# Recognition of antibiotic biosynthesis monooxygenase by an antibody Fv

The target is an antibiotic biosynthesis monooxygenase from Bacteroidota: MMIRIAEIEVDSAYLDDYIAILKEEAAASVLSEPGVICIYPMFQRETPSAVRLLEIYASQAAYESHLQSPHFLHYKSATRHMVKSLNLIDMEAIDPLSMSQVFAKVHAPQVE

The starting Fv, with VH and VL each numbered sequentially: VH: DVQLQESGPSLVKPSQTLSLTCSVTGDSSKFPGWSWIRKFPGNRLEYMGYVNQDGGTGYNPSLKSRISITRDTSKNQYYLDLNSVTTEDTATYYCANWNFDYWGQGTLVTVSA VL: DIVLTQSPATLSVTPGNSVSLSCRASQSIKNYLHWYQQKSHESPRLLIKYASKLDSGIPSRFRGRGRGTRFRLSINSVETEDFGMYFCQQSEEPLLTFGGGTKLEIK

Structure prediction before any mutation:
């Protein structure tokens, strides 16, 4: 399992367009690629042009396949002049067993 | 500030491999990727391909069997290898960052017997 | 492959006059079309991105417009520093392509 944080600085003049394209890419990746476990886009509340992604891939091979997918390639090409910087930070899970429990809560009804 | 500079042979014989290096000075650690572009006699530009920070590569289909683009992050260098060259590969070769804000000055490579 | 066709191939103009350059795409590229200037012995310089947005530091006499398959670059009141090659380039697909170029020269 590969875990990564992507730090992306977006030109603020293009932020709305960038977010729309990123939403489409992230959704397509999770829907169509079983090896893409998570692409969770976020931005800093006080600096929305500072975008952060939590990325989780099932394996190195899944990651390499993702890099060649039409939706990822479109994202990279379409946003080429919107992105000021990219920093990819490799991460290790502290408690990988709890990850499935976290995502399971998205589908569980809340009980009071 | 970031500067890119191409280096390599200016003359290559047909059937040999053309190997070029793009050396980067300044802080490029957060560039999303790097590209190679060539300009033919007559001013036609051709995008050759890229290598990205995320490890992805992509190549122009007309060159796909002959081209390789690689990088050495410890040296901040990016490489172009073009196999089996012909006189039709005579061009000025440029490296550039992903969003084309930075270009090298270009290096003319002539392929002749 | 997305083919970009630029016209005219050469455009002669007296400084102070205005010109318009065309770029046509073989299929829709939405607004993912960018314009570059290249002067003799220099590397290409980005002028306009996403069809109509001036890059930082580019004079306001440059203006881009278009969407889909038809795009234009206009230069209002051409200055002597504007002569050179102009290229369009698409980023709709990962295989980037350039137009054949328009040479802007003094009349």
């Amino acid at each position: 399992m590969m875990i990564r944080i992507a730090e992306i600085e977006v030109d603020s003049a293009y932020l709305d367009d960038y977010i729309a394209i990123l939403k489409e890419e992230a959704a397509a990746s999770v829907l169509s690629e079983p090896g893409v476990i998570c692409i969770y886009p976020m931005f800093q509340r006080e600096t929305p042009s500072a975008v952060r992604l939590l990325e989780i891939y099932a394996s190195q091979a899944a990651y390499e396949s993702h890099l060649q997918s039409p939706h990822f390639l479109h994202y990279k090409s379409a946003t080429r002049h919107m992105v000021k910087s990219l920093n990819l930070i490799d991460m290790e899970a502290i408690d990988p067993l709890s990850m499935s429990q976290v995502f399971a809560k998205v589908h569980a009804p809340q009980v009071e | 500030d970031v500067q890119l500079q191409e280096s390599g042979p200016s003359l290559v014989k047909p059937s040999q491999t053309l190997s070029l290096t793009c050396s980067v000075t300044g802080d490029s650690s957060k560039f999303p990727g790097w590209s190679w572009i060539r300009k033919f006699p007559g001013n036609r530009l051709e995008y050759m391909g890229y290598v990205n920070q995320d490890g992805g590569t992509g190549y122009n289909p007309s060159l796909k069997s002959r081209i390789s683009i690689t990088r050495d992050t410890s040296k901040n260098q990016y490489y172009l290898d073009l196999n089996s060259v012909t006189t039709e590969d005579t061009a000025t070769y440029y490296c550039a960052n992903w969003n084309f804000d930075y270009w090298g000055q270009g290096t003319l490579v002539t392929v002749s017997a | 492959d997305i083919v970009l066709t630029q016209s005219p191939a050469t455009l002669s103009v007296t400084p102070g006059n205005s010109v318009s350059l065309s770029c046509r795409a073989s299929q829709s590229i939405k607004n993912y079309l960018h314009w570059y200037q290249q002067k003799s012995h220099e590397s290409p310089r980005l002028l306009i991105k996403y069809a109509s947005k001036l890059d930082s530091g580019i004079p306001s006499r440059f203006r881009g417009r278009g969407r889909g398959t038809r795009f234009r670059l206009s230069i209002n009141s051409v200055e002597t520093e504007d002569f050179g090659m102009y290229f369009c380039q698409q980023s709709e697909e990962p295989l980037l392509t350039f137009g054949g170029g328009t040479k802007l020269e003094i009349k």

Everything said here about structures and binding comes from computed predictions rather than measurements.

## VL E93D

Shortening this CDR-L3 acid with E93D is predicted to be helpful, and the variant becomes the reference, the design on which further swaps are made and judged. VL Glu93 hydrogen-bonds through its backbone to target Ser77, whereas Asp93 only grazes that residue. Elsewhere, VH Phe100 comes to rest against target Arg80, and VL Glu92 gains a hydrogen bond to target His74. The benefit may be indirect, since the contacts at position 93 do not explain it.

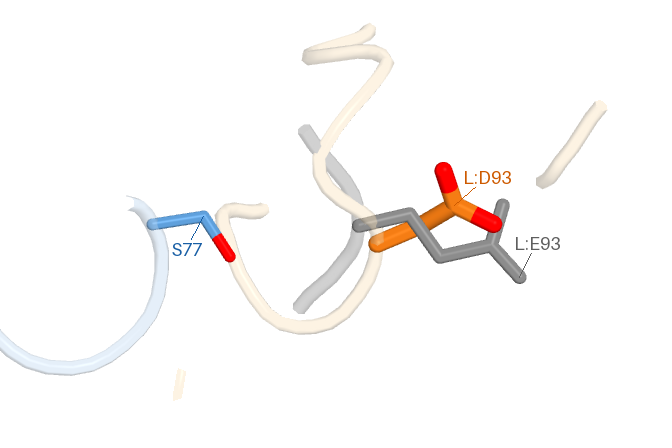
VL E93D beside target Ser77, with the old side chain in gray, the new one in orange and the target in blue. Only one of the repeated predictions is pictured each time, with dashes for its possible hydrogen bonds; the text follows the consensus of the predictions, so the two can differ.

## VH G33Y, G56V and W98D with VL L95N

With VH G33Y, G56V and W98D plus VL L95N, the modelled interaction gets stronger, and all four swaps pass into the reference.

In CDR-H3, VH Trp98 lies against target Lys76 and Arg80. Asp98 instead forms salt bridges to both and keeps the backbone hydrogen bond to Arg80, a sensible match for a positively charged patch. The glycine swaps add surface: VH Tyr33 reaches target Lys76 and Leu86, and VH Val56 settles against target Leu67. VL position 95 makes no steady contact before or after. Charge pairing and fuller packing are both plausible causes, but no single swap can take the credit.

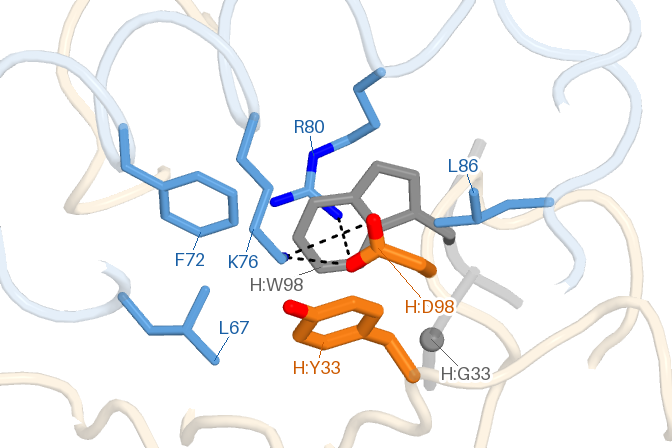
VH W98D and G33Y among target Leu67, Phe72, Lys76, Arg80 and Leu86.

## VH P32L, Y33M and Y50A with VL Y32V

Predicted binding is greatly reduced when VH P32L, Y33M and Y50A are combined with VL Y32V, so the reference stands. VH Leu32 keeps the proline's contacts and adds target Asn87, but the other swaps each remove a tyrosine from the interface. VH Met33 loses target Leu86 and scarcely reaches Lys76, VH Ala50 has no steady contact, and VL Val32 only brushes target Ala78. The loss of these broad rings probably outweighs the added contacts.

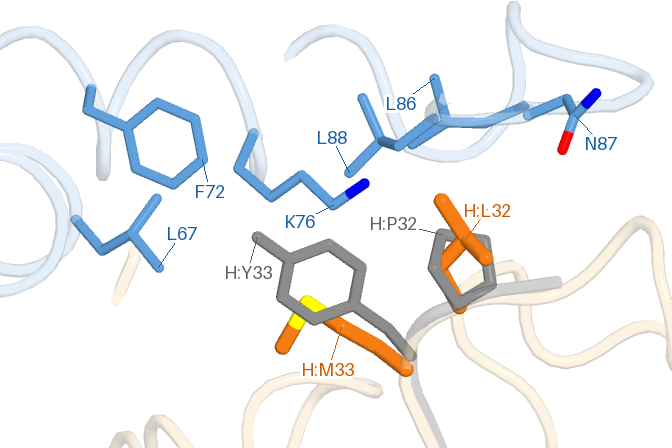
VH P32L and Y33M near target Lys76, Leu86, Asn87 and Leu88.

## VL E92N

E92N leaves predicted binding essentially unchanged and is not kept. Both Glu and Asn at VL 92 merely skim target His74 and Ser77, which suggests that the negative charge contributes little in this reference.

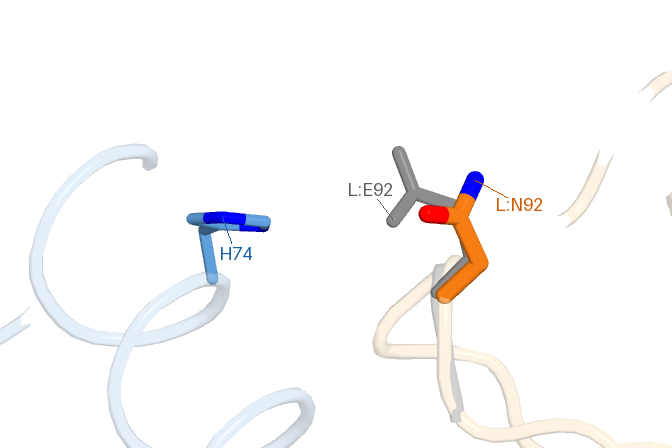
VL E92N next to target His74.

## VH Y33G and D98W

Restoring two starting residues through Y33G and D98W is predicted to be harmful, and the reference is retained. VH Gly33 gives up the contacts with target Lys76 and Leu86. VH Trp98 still covers target Lys76 and Arg80 but cannot form salt bridges. The hydrogen bond from VH Asn52 to target Tyr63 also disappears. Because VH Val56 and VL Asn95 remain, this variant supports the value of VH Tyr33 and Asp98 as a pair, without separating them.

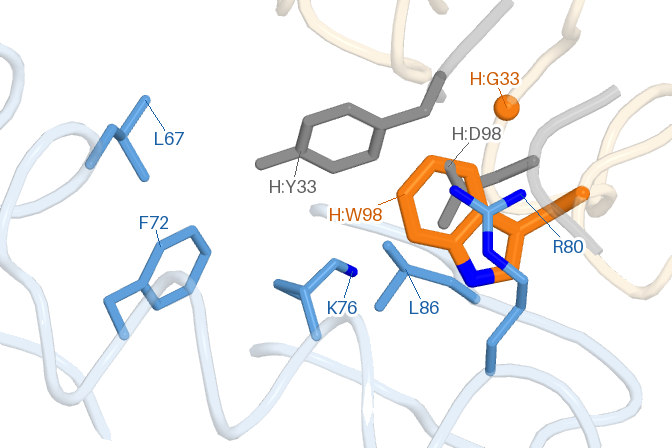
VH D98W and Y33G among target Leu67, Phe72, Lys76, Arg80 and Leu86.

## VH P32I with VL Y50F, P94W and L96N

A variant carrying VH P32I and VL Y50F, P94W and L96N is far less likely to bind, by the model, and is set aside. It cannot be placed reliably on the target, so only the old contacts offer clues.

In the reference, VL Tyr50 lies against target Tyr14, His81 and Met82 and hydrogen-bonds to the backbone of Ala78, His81 and Met82. Phenylalanine lacks the hydroxyl for such bonds. The other positions are engaged too: VH Pro32 with target Leu86 and Leu88, VL Pro94 with target Leu73 and Ser77, and VL Leu96 with target Arg80. Any of the swaps could contribute.

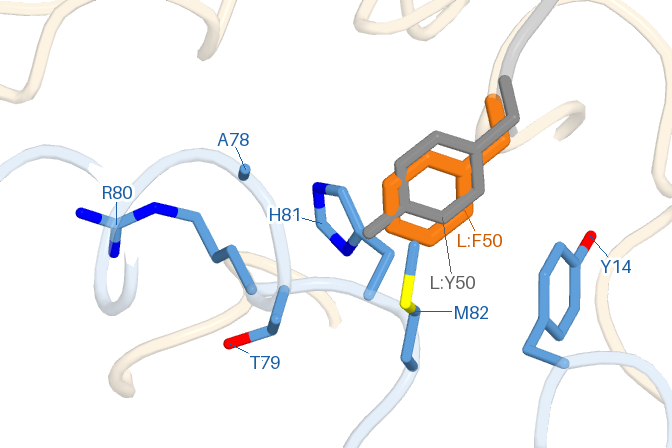
VL Y50F near target Tyr14, Ala78, His81 and Met82, with the variant laid onto the reference pose.

## VH N52W with VL S91V

The modelled interaction gets much weaker with VH N52W and VL S91V, and neither is adopted. In the reference, VH Asn52 hydrogen-bonds to target Tyr63, and VL Ser91 to target Ser77. The variant sits in a different pose, where VH Trp52 meets target Lys76, Arg80, Val83 and Leu86 and VL Val91 has no steady partner. The original arrangement may be unable to accommodate one or both of these larger, more hydrophobic residues.

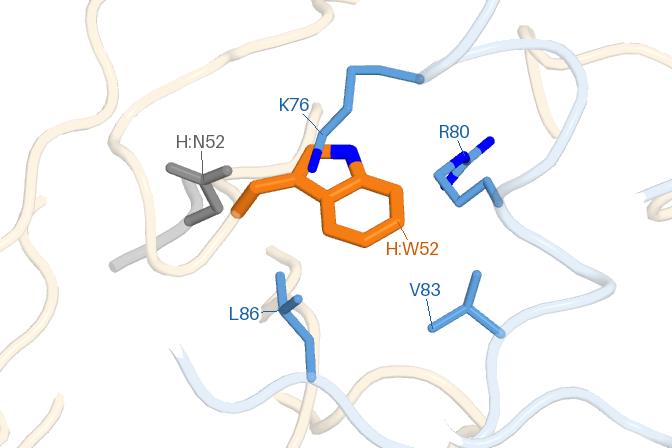
VH N52W near target Lys76, Arg80, Val83 and Leu86, with the old binder laid onto the new pose.

## VH D98N, N99L and F100I with VL Y50H

Together, VH D98N, N99L and F100I and VL Y50H are predicted to be very harmful, leaving the reference in place. Neutral VH Asn98 loses the salt bridges to target Lys76 and Arg80. VH Leu99 touches target Val83 and Lys84 but lacks the asparagine's hydrogen bonds to His81 and the Val83 backbone. VH position 100 stays marginal. VL His50 still meets target Tyr14 and Met82, without the tyrosine's bonds to the target backbone. The likely cause is a broad loss of polar pairing.

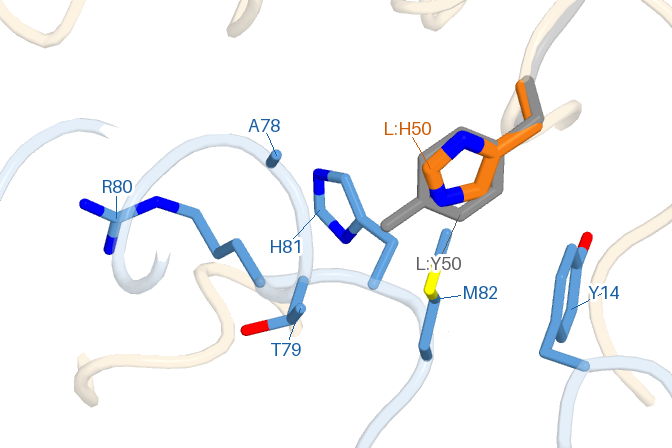
VL Y50H near target Tyr14, Ala78, His81 and Met82.

## VH Y33W with VL S91T

VH Y33W with VL S91T is predicted to be harmless, but brings no clear gain and is not carried forward. VH Trp33 keeps target Lys76 and trades Leu86 for Leu67 and Phe72, so either large ring appears to suit this site. VL Thr91 preserves the hydrogen bonds with target Ser77. Threonine resembles valine in shape but has a hydroxyl, which may matter here, although the valine was tried only alongside VH N52W.

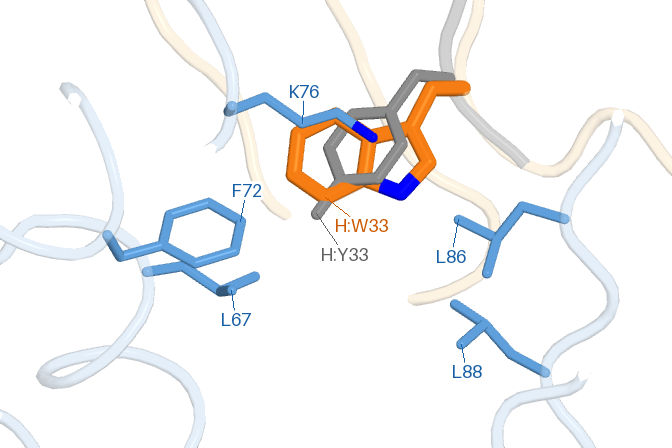
VH Y33W among target Leu67, Phe72, Lys76, Leu86 and Leu88.

## VH D54Y

Predicted binding is reduced by D54Y in CDR-H2, so the aspartate stays. VH Asp54 forms a salt bridge with target Arg4 and a hydrogen bond with Tyr63, though it lies close to the like charge of target Asp90. Tyrosine removes that repulsion, hydrogen-bonds to Asp90 and adds contact with target Met2 and Leu88. It also forfeits the salt bridge and the bond to Tyr63, which seem to be worth more.

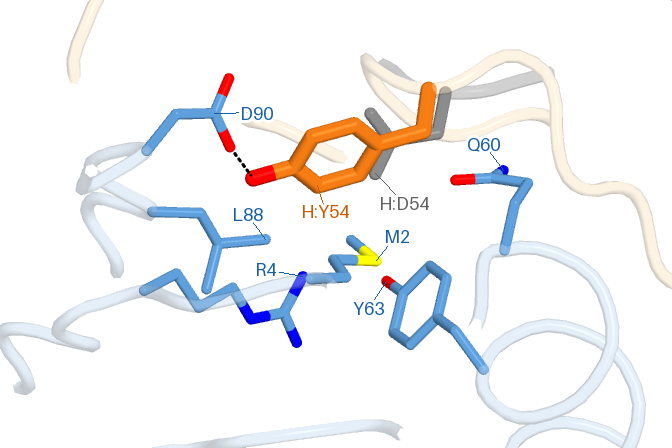
VH D54Y among target Met2, Arg4, Tyr63, Leu88 and Asp90.

## VH Y50F and D98N

Y50F and D98N make the Fv less likely to bind, by the model, and both are dropped. VH Phe50 keeps the contact with target Lys76 and adds Leu73. VH Asn98 still reaches target Lys76 and Arg80, but with hydrogen bonds in place of salt bridges. The missing charge is the likelier explanation, though a role for the lost hydroxyl cannot be excluded.

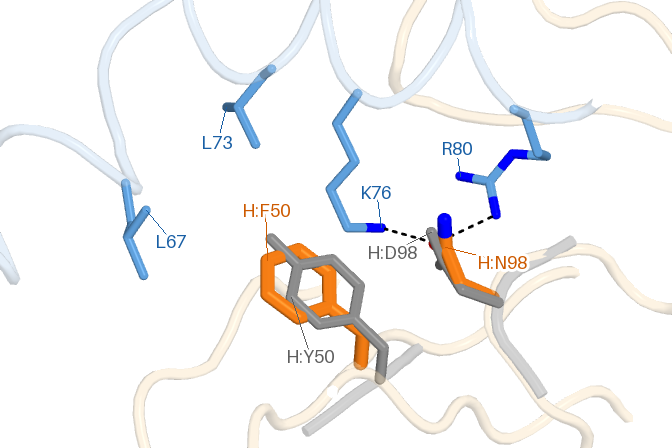
VH D98N and Y50F near target Leu67, Leu73, Lys76 and Arg80.

## VL D93Q

With D93Q the modelled interaction holds about steady, and the reference keeps its aspartate. Either residue at VL 93 has only glancing contact with target Ser77. Since glutamine is neutral and as long as glutamate, neither charge nor length alone explains the earlier predicted gain from E93D.

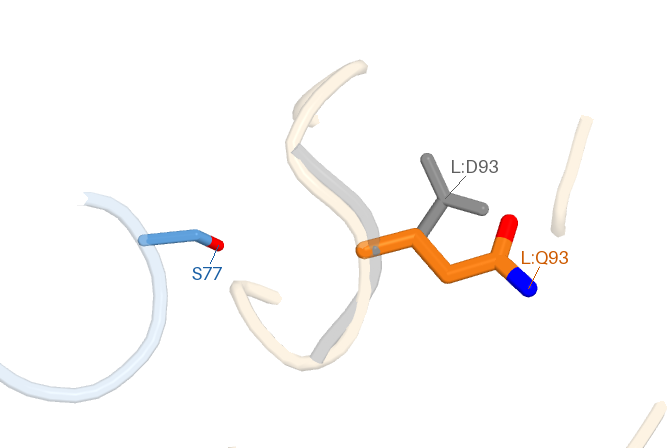
VL D93Q beside target Ser77.

## VH P32A and G58Y

Predicted binding is improved by P32A with G58Y, and this variant becomes the reference. VH Ala32 retains the proline's contacts with target Leu86 and Leu88. In CDR-H2, VH Tyr58 lies against Leu73 on a target helix, where glycine had no steady contact. Other packing shifts as well: VH Phe100 engages target Arg80 and His81, while VH Tyr50 leaves target Lys76. The new ring on a hydrophobic side chain is a plausible source of the gain, but the swaps are not tested separately.

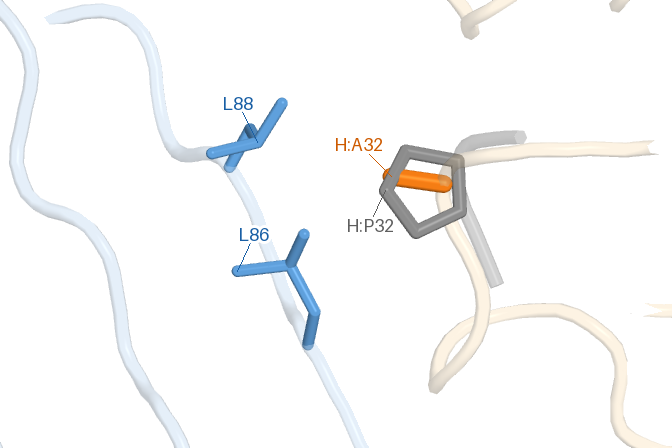
VH P32A beside target Leu86 and Leu88.

## VL P94S

The swap P94S is predicted to be harmless, and the reference does not change. VL Ser94 touches target Leu73 as the proline does, so this contact apparently does not require the rigid ring.

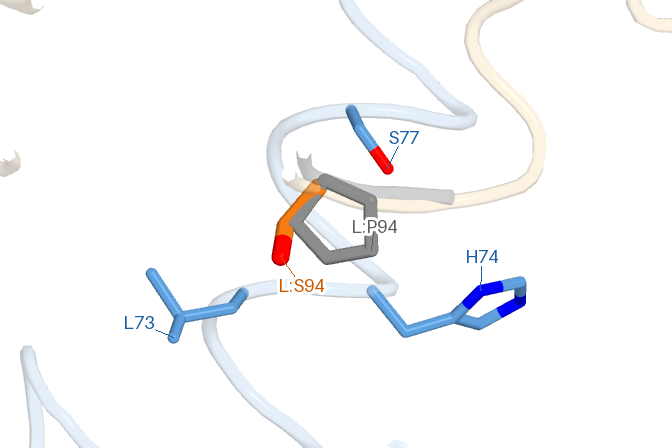
VL P94S near target Leu73, His74 and Ser77.

## VH Q53E

After Q53E the Fv is about as likely to bind, by the model, and glutamine is retained. VH Glu53 stays against target Leu88 but loses the hydrogen bond to its backbone. That bond may be worth little, or its loss may be offset in a way the contacts do not show.

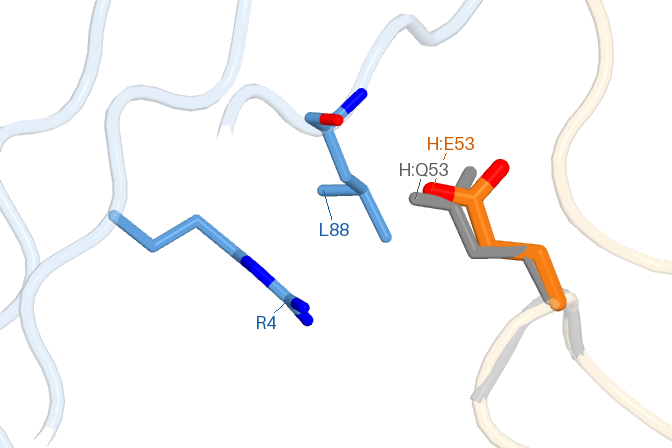
VH Q53E near target Arg4 and Leu88.

## VL E92Y

Predicted binding is effectively unchanged by E92Y, which is not adopted. Like glutamate, VL Tyr92 only brushes target His74 and Ser77. An acid, an amide and an aromatic ring all fare alike, as expected at the rim of an interface.

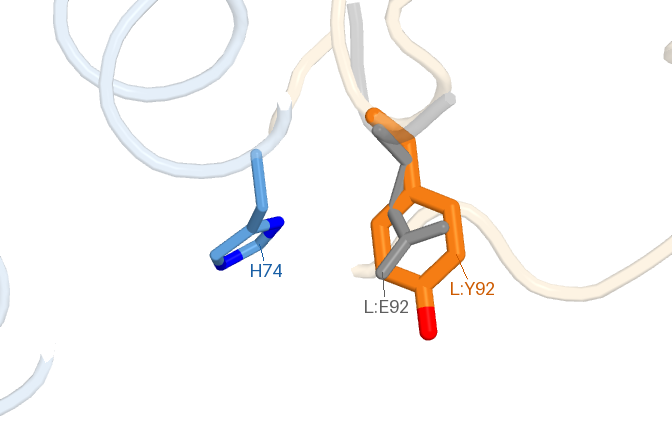
VL E92Y next to target His74.

## The resulting design

The best design overall is the reference established by VH P32A and G58Y. It also carries VH G33Y, G56V and W98D and VL E93D and L95N, and its predicted binding is greatly improved over the start, with a confidently modelled interface.

Its sequence: VH: DVQLQESGPSLVKPSQTLSLTCSVTGDSSKFAYWSWIRKFPGNRLEYMGYVNQDGVTYYNPSLKSRISITRDTSKNQYYLDLNSVTTEDTATYYCANDNFDYWGQGTLVTVSA VL: DIVLTQSPATLSVTPGNSVSLSCRASQSIKNYLHWYQQKSHESPRLLIKYASKLDSGIPSRFRGRGRGTRFRLSINSVETEDFGMYFCQQSEDPNLTFGGGTKLEIK

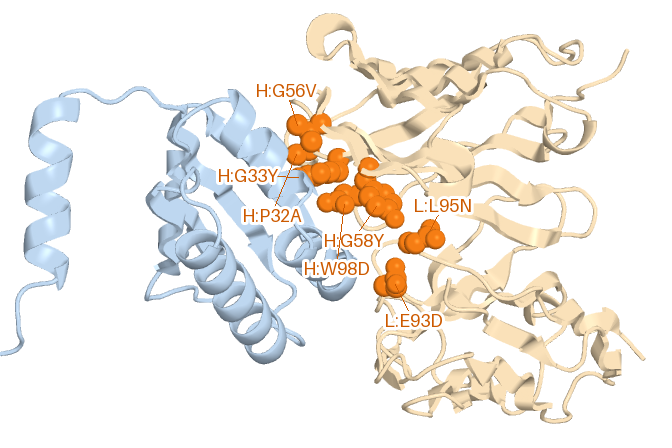
The whole final complex, with the target in pale blue, the binder in pale orange and side chains that differ from the start as orange spheres.

## What this target wants from a binder

The predictions favor acids opposite the target's basic residues: VH Asp98 for Lys76 and Arg80, and VH Asp54 for Arg4. Every variant that removes either acid has weaker predicted binding, although only position 54 is tested alone.

They also favor filling the nearby hydrophobic surface, with a large aromatic at VH 33 beside target Lys76, valine at VH 56 against target Leu67, and tyrosine at VH 58 against target Leu73. A compact residue at VH 32 suffices for target Leu86 and Leu88. These preferences all come from combined swaps.

The favored designs keep a set of polar anchors: VL Tyr50 and VH Asn99 around target His81, VH Asn52 at target Tyr63, and serine or threonine at VL 91 for target Ser77. VL 92 and VL 94 appear more forgiving, the latter at least of serine, as does VH 53 of glutamate.

The predictions argue against neutralizing the paired acids, stripping several interface tyrosines at once, or replacing small hydrogen-bonding residues with bulky hydrophobic ones. Added bulk fares best in variants where it replaces a glycine and leaves the polar anchors intact.